# A nanobody against an acidic patch on a Brevibacterium enzyme

How does a binder grip a surface where charged and greasy side chains sit side by side? The site on this target, a nucleoside triphosphate pyrophosphohydrolase family protein from Brevibacterium, mixes glutamates with tryptophan, valine, cysteine and methionine. Covering nonpolar groups is usually favorable, but taking water away from a carboxylate is costly unless something replaces it.

The target sequence is: MSKATDVREFMTACEQPVREQPTVISDVEKWERFCMLTEEFSEHKQALTALKQANENHSPSGIKDAMTELADSLVDMVYIILGTAHAYGLDFDELWGAVHRNNLTKIDPETGLVLKVNGKVQKPEGYVPVDLRSLIYPPKH

The starting nanobody is: QVQLVESGGGLVQAGGSLRLSCAASGFSVSSRAMAWYRQAPGKEREWVAAISGRLGYTKYADSVKGRFTISRDNAKNTVYLQMNSLKPEDTAVYYCYVLKTKEYWGQGTQVTVSA

Co-folded model of the target and the binder:
Amino acid sequence: MSKATDVREFMTACEQPVREQPTVISDVEKWERFCMLTEEFSEHKQALTALKQANENHSPSGIKDAMTELADSLVDMVYIILGTAHAYGLDFDELWGAVHRNNLTKIDPETGLVLKVNGKVQKPEGYVPVDLRSLIYPPKH
Amino acid sequence: QVQLVESGGGLVQAGGSLRLSCAASGFSVSSRAMAWYRQAPGKEREWVAAISGRLGYTKYADSVKGRFTISRDNAKNTVYLQMNSLKPEDTAVYYCYVLKTKEYWGQGTQVTVSA
């Protein structure tokens, strides 16, 4: 069971809109999804501040509390991102798989590493960029 | 069942002020984004202002920024629109809005701004 499936289950229980097809949602719903992510990002920033403070104070319990808040903020941001995909009717698991498989094609088969020259990723011969548009809006048969 | 009931509309002279209220039932006003829309005769309904659910972030249409303020009172389960420096072009029926599983609209309240 994917994380996207888990989030869909909870959104249904919360009576939040889940769509089955790519959908241009209302401006208010777009804004609400943006605000939800902004809030969790702010909580992440607060966790970083708390961690810095606990470290400066040499507080092992404060460090554990701040790390817990940091971990919670990371999970919550992913939860909201997946929920936003469902609100738009985007198949996140399919999109993720396409992007991940494409990223793996950047691995140099001789070294098993992604080659960099001057900090820039060098793409192997025959590299093809991911085509998310065709995945979201497939051509008709 | 979700219900939205607007009040506070009326006739006012340009430069005047009005406060609209939207009493909500069937959900908590802090659980969802809520908005005000307006519709002038012969025109499409347009968004005016919104307040987000959990943190209460606010957003305004450019035409009303600095003149209108959206707020809420969670204890009264009510959303407000304070309208200052009113202009004749603000004349419209004002609607309260929420999205839950579907869109819900109030009955509307008429605001008329005379020159």
């Amino acid at each position: 069971m994917s994380k996207a499936t888990d989030v869909r289950e909870f959104m249904t229980a919360c009576e939040q809109p889940v769509r089955e097809q790519p959908t241009v949602i209302s401006d208010v719903e777009k804004w609400e999804r943006f605000c939800m992510l902004t809030e969790e990002f702010s909580e992440h920033k607060q966790a970083l501040t708390a961690l810095k403070q606990a470290n400066e104070n040499h507080s092992p319990s404060g460090i554990k509390d701040a790390m817990t808040e940091l971990a919670d903020s990371l999970v919550d941001m992913v939860y909201i991102i997946l929920g936003t995909a469902h609100a738009y009717g985007l198949d996140f698991d399919e999109l993720w798989g396409a992007v991940h498989r494409n990223n793996l094609t950047k691995i140099d088969p001789e070294t098993g590493l992604v080659l960099k020259v001057n900090g820039k990723v060098q793409k192997p011969e025959g590299y093809v960029p991911v085509d998310l548009r065709s995945l979201i809006y497939p051509p008709k048969h | 069942q979700v219900q939205l009931v607007e009040s506070g509309g009326g006739l006012v002279q340009a430069g005047g002020s009005l406060r609209l209220s939207c009493a909500a039932s069937g959900f908590s006003v802090s659980s969802r984004a809520m908005a005000w829309y307006r519709q002038a005769p012969g025109k499409e309904r347009e968004w005016v202002a919104a307040i987000s659910g959990r943190l209460g972030y606010t957003k305004y249409a450019d035409s009303v920024k600095g003149r209108f303020t959206i707020s809420r009172d969670n204890a009264k389960n009510t959303v407000y629109l304070q309208m200052n420096s009113l202009k004749p072009e603000d004349t419209a029926v004002y609607y309260c809005y929420v999205l839950k599983t579907k869109e819900y609209w109030g009955q509307g309240t008429q605001v008329t701004v005379s020159a």

Residues are numbered sequentially along each chain, not by an antibody scheme. None of these binders has been made or tested, and all structures and binding effects are predictions. Each candidate is compared with the reference, the best design so far.

## CDR2 and the target's helix

What does p.Thr58Phe do in CDR2? Predicted affinity decreases. The binder's Thr58 only grazes the target's Trp31, and with phenylalanine there the complex has no reliable pose. So faint a contact does not explain the loss.

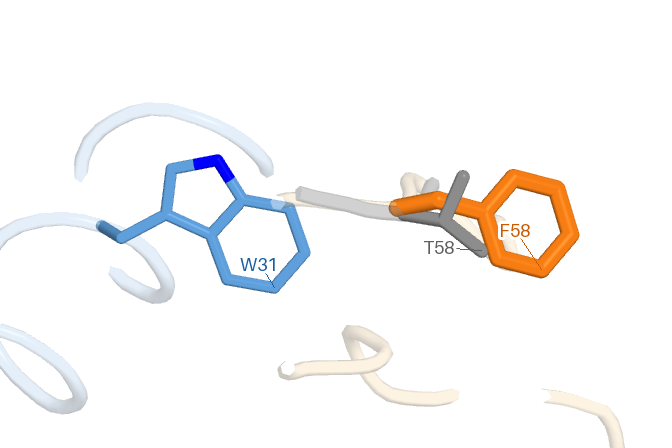
The p.Thr58Phe variant laid onto the earlier pose near Trp31, with the old side chain gray, the new one orange and target residues blue. Only one of the repeated predictions is pictured each time, with dashes for its possible hydrogen bonds; the discussion ignores those that don't recur across predictions.

How does p.Tyr57Pro fare next door? Predicted affinity increases, and this candidate becomes the reference. Proline rests against the target's Trp31 and Cys35, as tyrosine did, but the contacts around it shift. The binder's Ser52 and Gly53 backbone now hydrogen-bond to the target's Glu32, and its Arg54 reaches Met36. Meanwhile, the binder's Ala33 loses its backbone bond to Glu32, Ser52 leaves Cys35, and Leu55 leaves Glu39. The compact, rigid proline may help by reseating the loop.

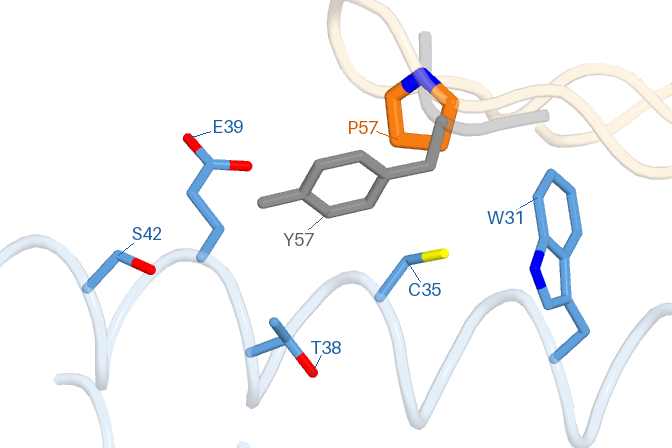
Close-up of p.Tyr57Pro with target residues Trp31, Cys35, Thr38, Glu39 and Ser42.

What follows from p.Gly53Ser? Predicted affinity increases sharply, and the substitution is carried forward. Serine keeps glycine's backbone hydrogen bond to the target's Glu32 and adds one from its side chain, while the binder's Ser52 regains Cys35. A small hydroxyl plausibly replaces water around the carboxylate without crowding it.

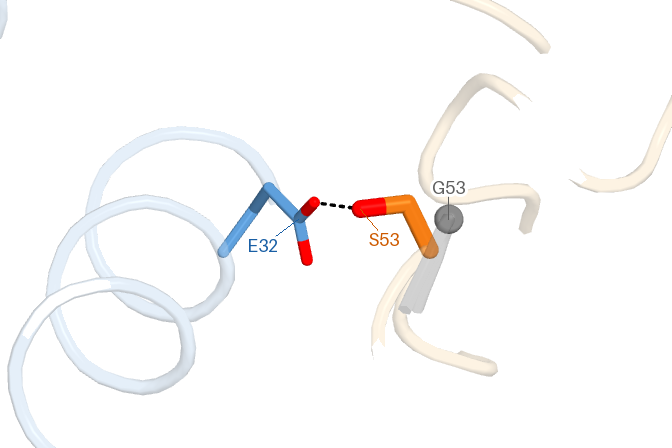
Close-up of p.Gly53Ser with the target's Glu32.

What about p.Arg54Tyr? It brings a large decrease in predicted affinity, so arginine stays. Both side chains lie against the target's Met36 and Glu39, but only arginine forms a salt bridge with Glu39. The missing positive charge is the likely cost.

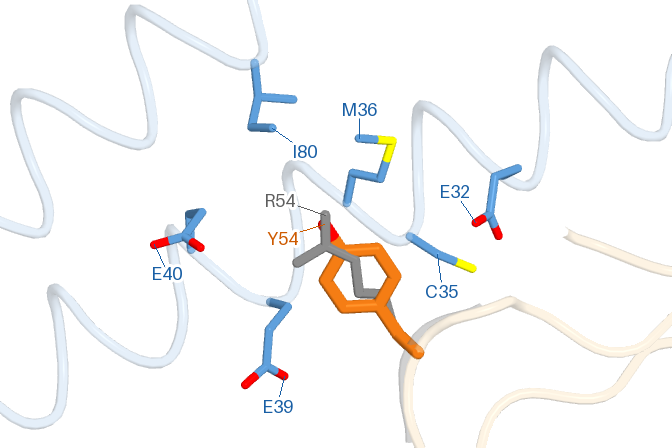
Close-up of p.Arg54Tyr with target residues including Met36, Glu39 and Glu40.

## The flanks, at Glu15 and Trp31

Does p.Thr101Gln in CDR3 make a difference? Predicted affinity is essentially unchanged, and threonine stays. Glutamine gives up threonine's packing against the target's Glu15 but preserves the hydrogen bond between their backbones, which needs no particular side chain.

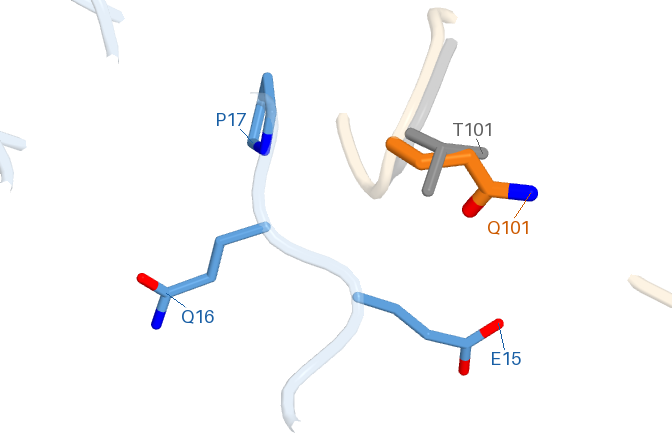
Close-up of p.Thr101Gln with target residues Glu15, Gln16 and Pro17.

How does p.Lys59Ser compare? Predicted affinity holds about level, and the reference stands. Serine touches the target's Trp31 as lysine does, and the binder's Arg54 picks up a salt bridge to Glu40. Neither length nor charge seems essential at position 59.

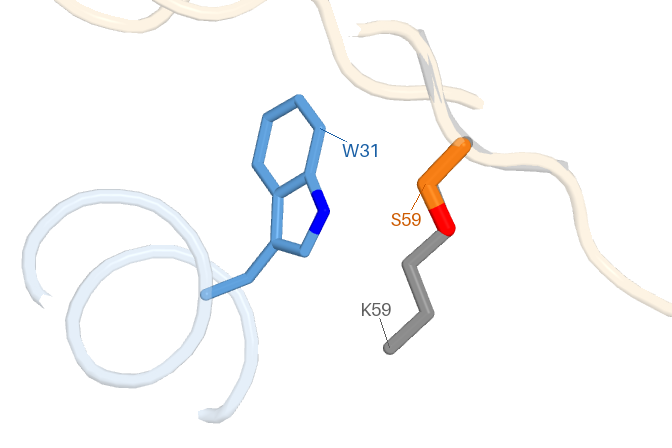
Close-up of p.Lys59Ser with the target's Trp31.

And p.Lys59Arg at the same position? There is no real change in predicted affinity, so lysine remains. Arginine also leans on the target's Trp31 and finds no new partner, suggesting a tolerant spot.

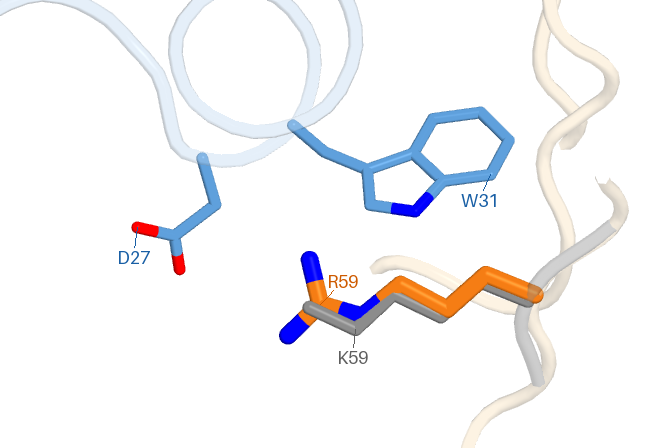
Close-up of p.Lys59Arg with target residues Asp27 and Trp31.

What happens with p.Arg32Gly in CDR1? Predicted affinity decreases, and the substitution is dropped. The binder's Arg32 hydrogen-bonds to the backbone of the target's Cys14 and Glu15, whereas glycine makes no lasting contact. The binder's Arg54 gains the Glu40 salt bridge here too, but that apparently cannot make up for the lost anchor.

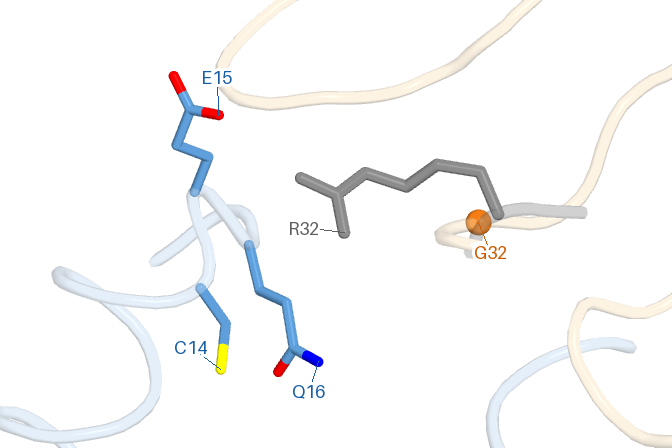
Close-up of p.Arg32Gly with target residues Cys14, Glu15 and Gln16.

## Around Trp31 and Glu32

What is the effect of p.Ser53Tyr? Predicted affinity decreases steeply, and serine is retained. In place of serine's hydrogen bonds to the target's Glu32, there is no dependable pose to inspect. Tyrosine has a hydroxyl too, but carries it on a long, bulky ring that probably does not fit.

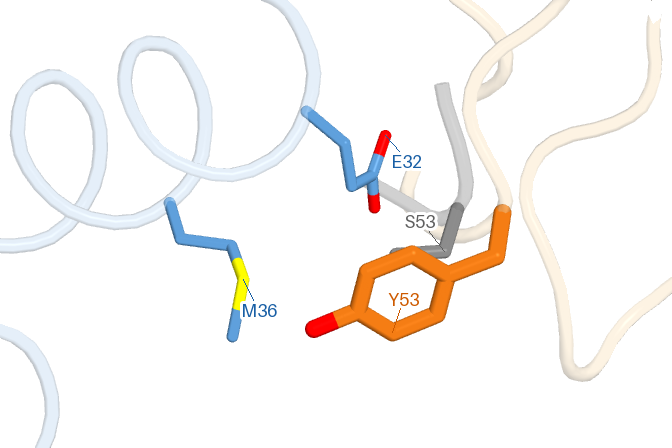
Close-up of p.Ser53Tyr with target residues Glu32 and Met36.

How does p.Ser52Val turn out? The decrease in predicted affinity is large, and the reference is kept. The binder's Ser52 nestles against the target's Trp31 and Cys35 while hydrogen-bonding to Glu32. The valine candidate cannot be placed with confidence, perhaps because a branched, nonpolar side chain crowds the spot and offers the carboxylate no donor.

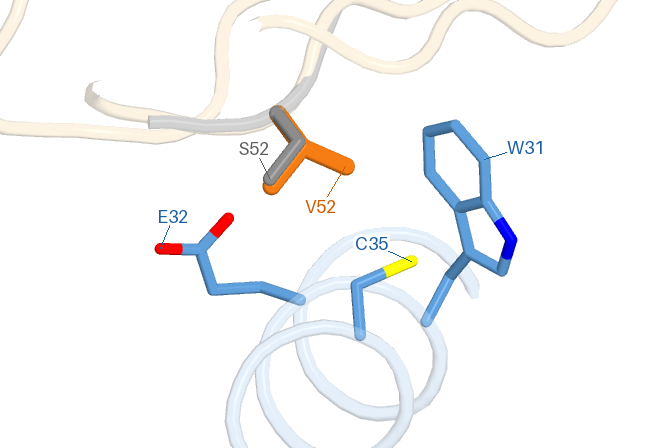
Close-up of p.Ser52Val with target residues Trp31, Glu32 and Cys35.

What comes of p.Ala33Leu in CDR1? Predicted affinity increases, making this the new reference. Alanine touches only the target's Glu32, while leucine also reaches Val28 and Trp31, probably filling spare room between nonpolar surfaces. The binder's framework Trp47 now meets Val28 as well, and its Arg54 adds the salt bridge to Glu40.

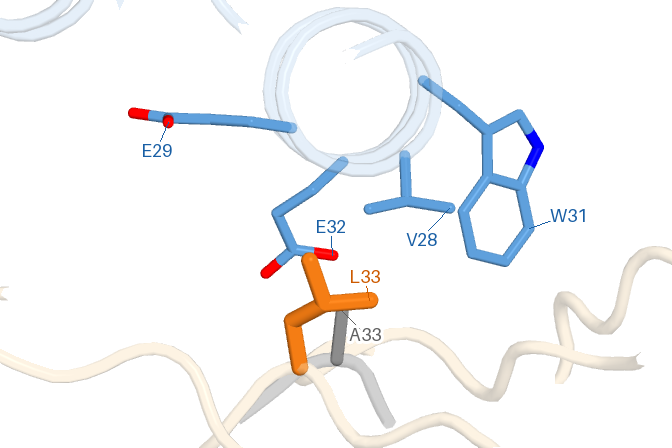
Close-up of p.Ala33Leu with target residues Val28, Glu29, Trp31 and Glu32.

## Along the helix from Trp31 to Glu40

With leucine in place, what does p.Arg54Phe do? Predicted affinity decreases, so it is not adopted. Phenylalanine contacts the target's Cys35 and Met36 but forfeits arginine's salt bridges to Glu39 and Glu40, and the binder's Ser52 slips off Cys35. Nonpolar contact seems a poor exchange for charge pairing here.

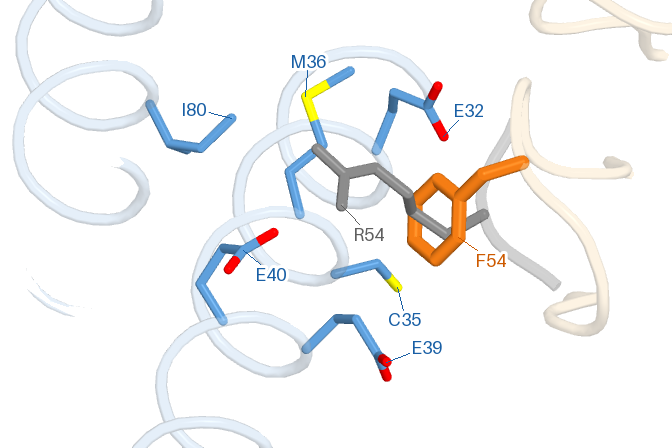
Close-up of p.Arg54Phe with target residues including Cys35, Met36, Glu39 and Glu40.

Where does p.Ala50Trp lead? To a large decrease in predicted affinity, leaving the reference as it is. The binder's Ala50 already touches the target's Trp31 with just a methyl group. Tryptophan yields no trustworthy pose, most likely because its rings have no room.

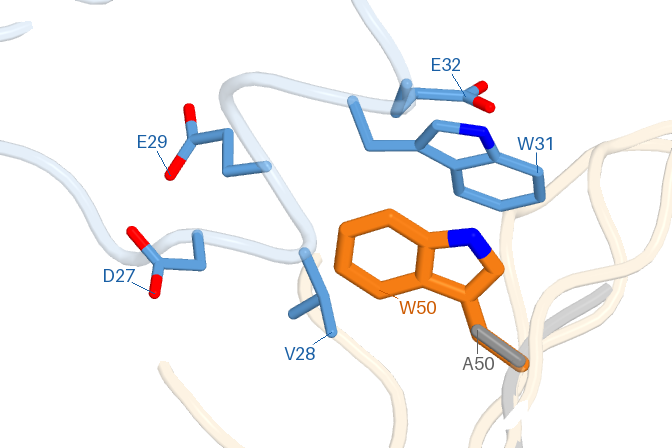
The p.Ala50Trp variant laid onto the earlier pose, with target residues including Val28, Trp31 and Glu32.

What about p.Pro57Phe? Predicted affinity decreases, and proline stays. Phenylalanine keeps the contacts with the target's Trp31 and Cys35 and reaches Glu39, as does the binder's Leu55. However, the binder's Ser52 loses its hydrogen bond to Glu32, and Arg54 no longer lies against Met36 and Glu39. As with the original tyrosine, an aromatic ring here seems to seat the neighboring residues less well.

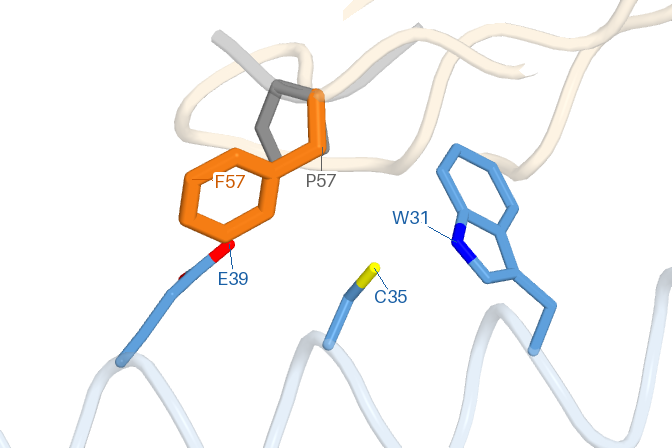
Close-up of p.Pro57Phe with target residues Trp31, Cys35 and Glu39.

How does p.Arg54Tyr fare now that the binder carries Leu33? Predicted affinity again decreases sharply, and arginine is kept. Tyrosine retains the packing on the target's Met36 and Glu39 and hydrogen-bonds to Glu40, but the salt bridges vanish and the binder's Ser52 loses Cys35. Lost charge fits every replacement tried here, though the contacts do not explain why tyrosine costs more than phenylalanine.

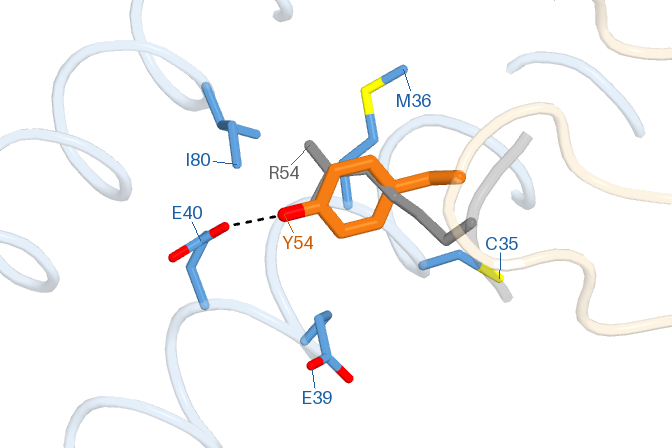
Close-up of p.Arg54Tyr with target residues including Met36, Glu39 and Glu40.

## CDR3 beside Glu15

What does p.Thr101Arg change? Predicted affinity stays about the same, and the reference stands. Like threonine, arginine rests against the target's Glu15 and keeps the hydrogen bond between backbones. No salt bridge forms, so placing a positive charge near a glutamate appears not to be enough.

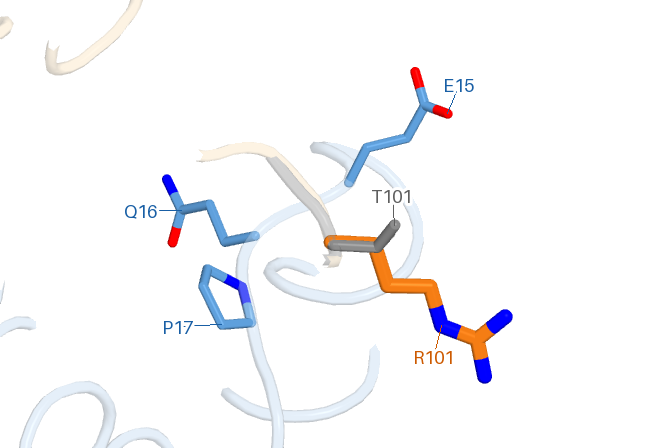
Close-up of p.Thr101Arg with target residues Glu15, Gln16 and Pro17.

## What this target wants

The best design carries p.Ala33Leu + p.Gly53Ser + p.Tyr57Pro. Its predicted affinity is far higher than the starting nanobody's, and its modelled interface is moderately confident.

Its sequence is: QVQLVESGGGLVQAGGSLRLSCAASGFSVSSRLMAWYRQAPGKEREWVAAISSRLGPTKYADSVKGRFTISRDNAKNTVYLQMNSLKPEDTAVYYCYVLKTKEYWGQGTQVTVSA

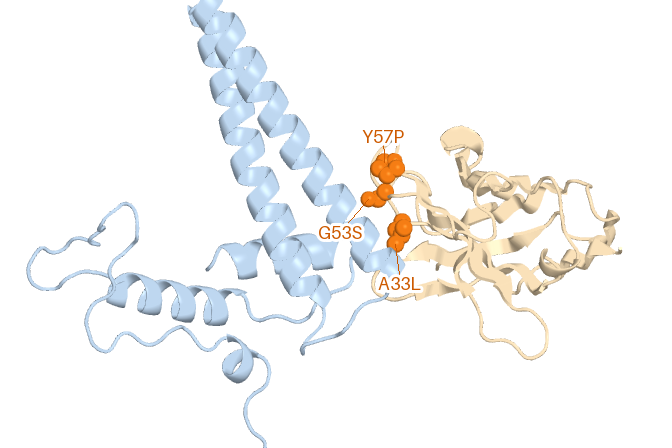
The final complex, with the target pale blue, the binder pale orange and the side chains that differ from the start as orange spheres.

The predictions favor small hydroxyl side chains at binder positions 52 and 53, where they hydrogen-bond to the target's Glu32. Around the target's Trp31, they favor leucine at binder position 33, alanine at 50 and proline at 57. They also favor arginine at binder position 54, paired with the target's Glu39 and Glu40, and at 32, holding the backbone of Cys14 and Glu15.

The binder's Trp47, Tyr97, Leu99 and Lys100 also contact the target but were never varied, while positions 59 and 101 tolerate the replacements tried. The predictions argue against aromatic rings at binder positions 50, 53, 54, 57 and 58, valine at 52, and removing the side chain at 32.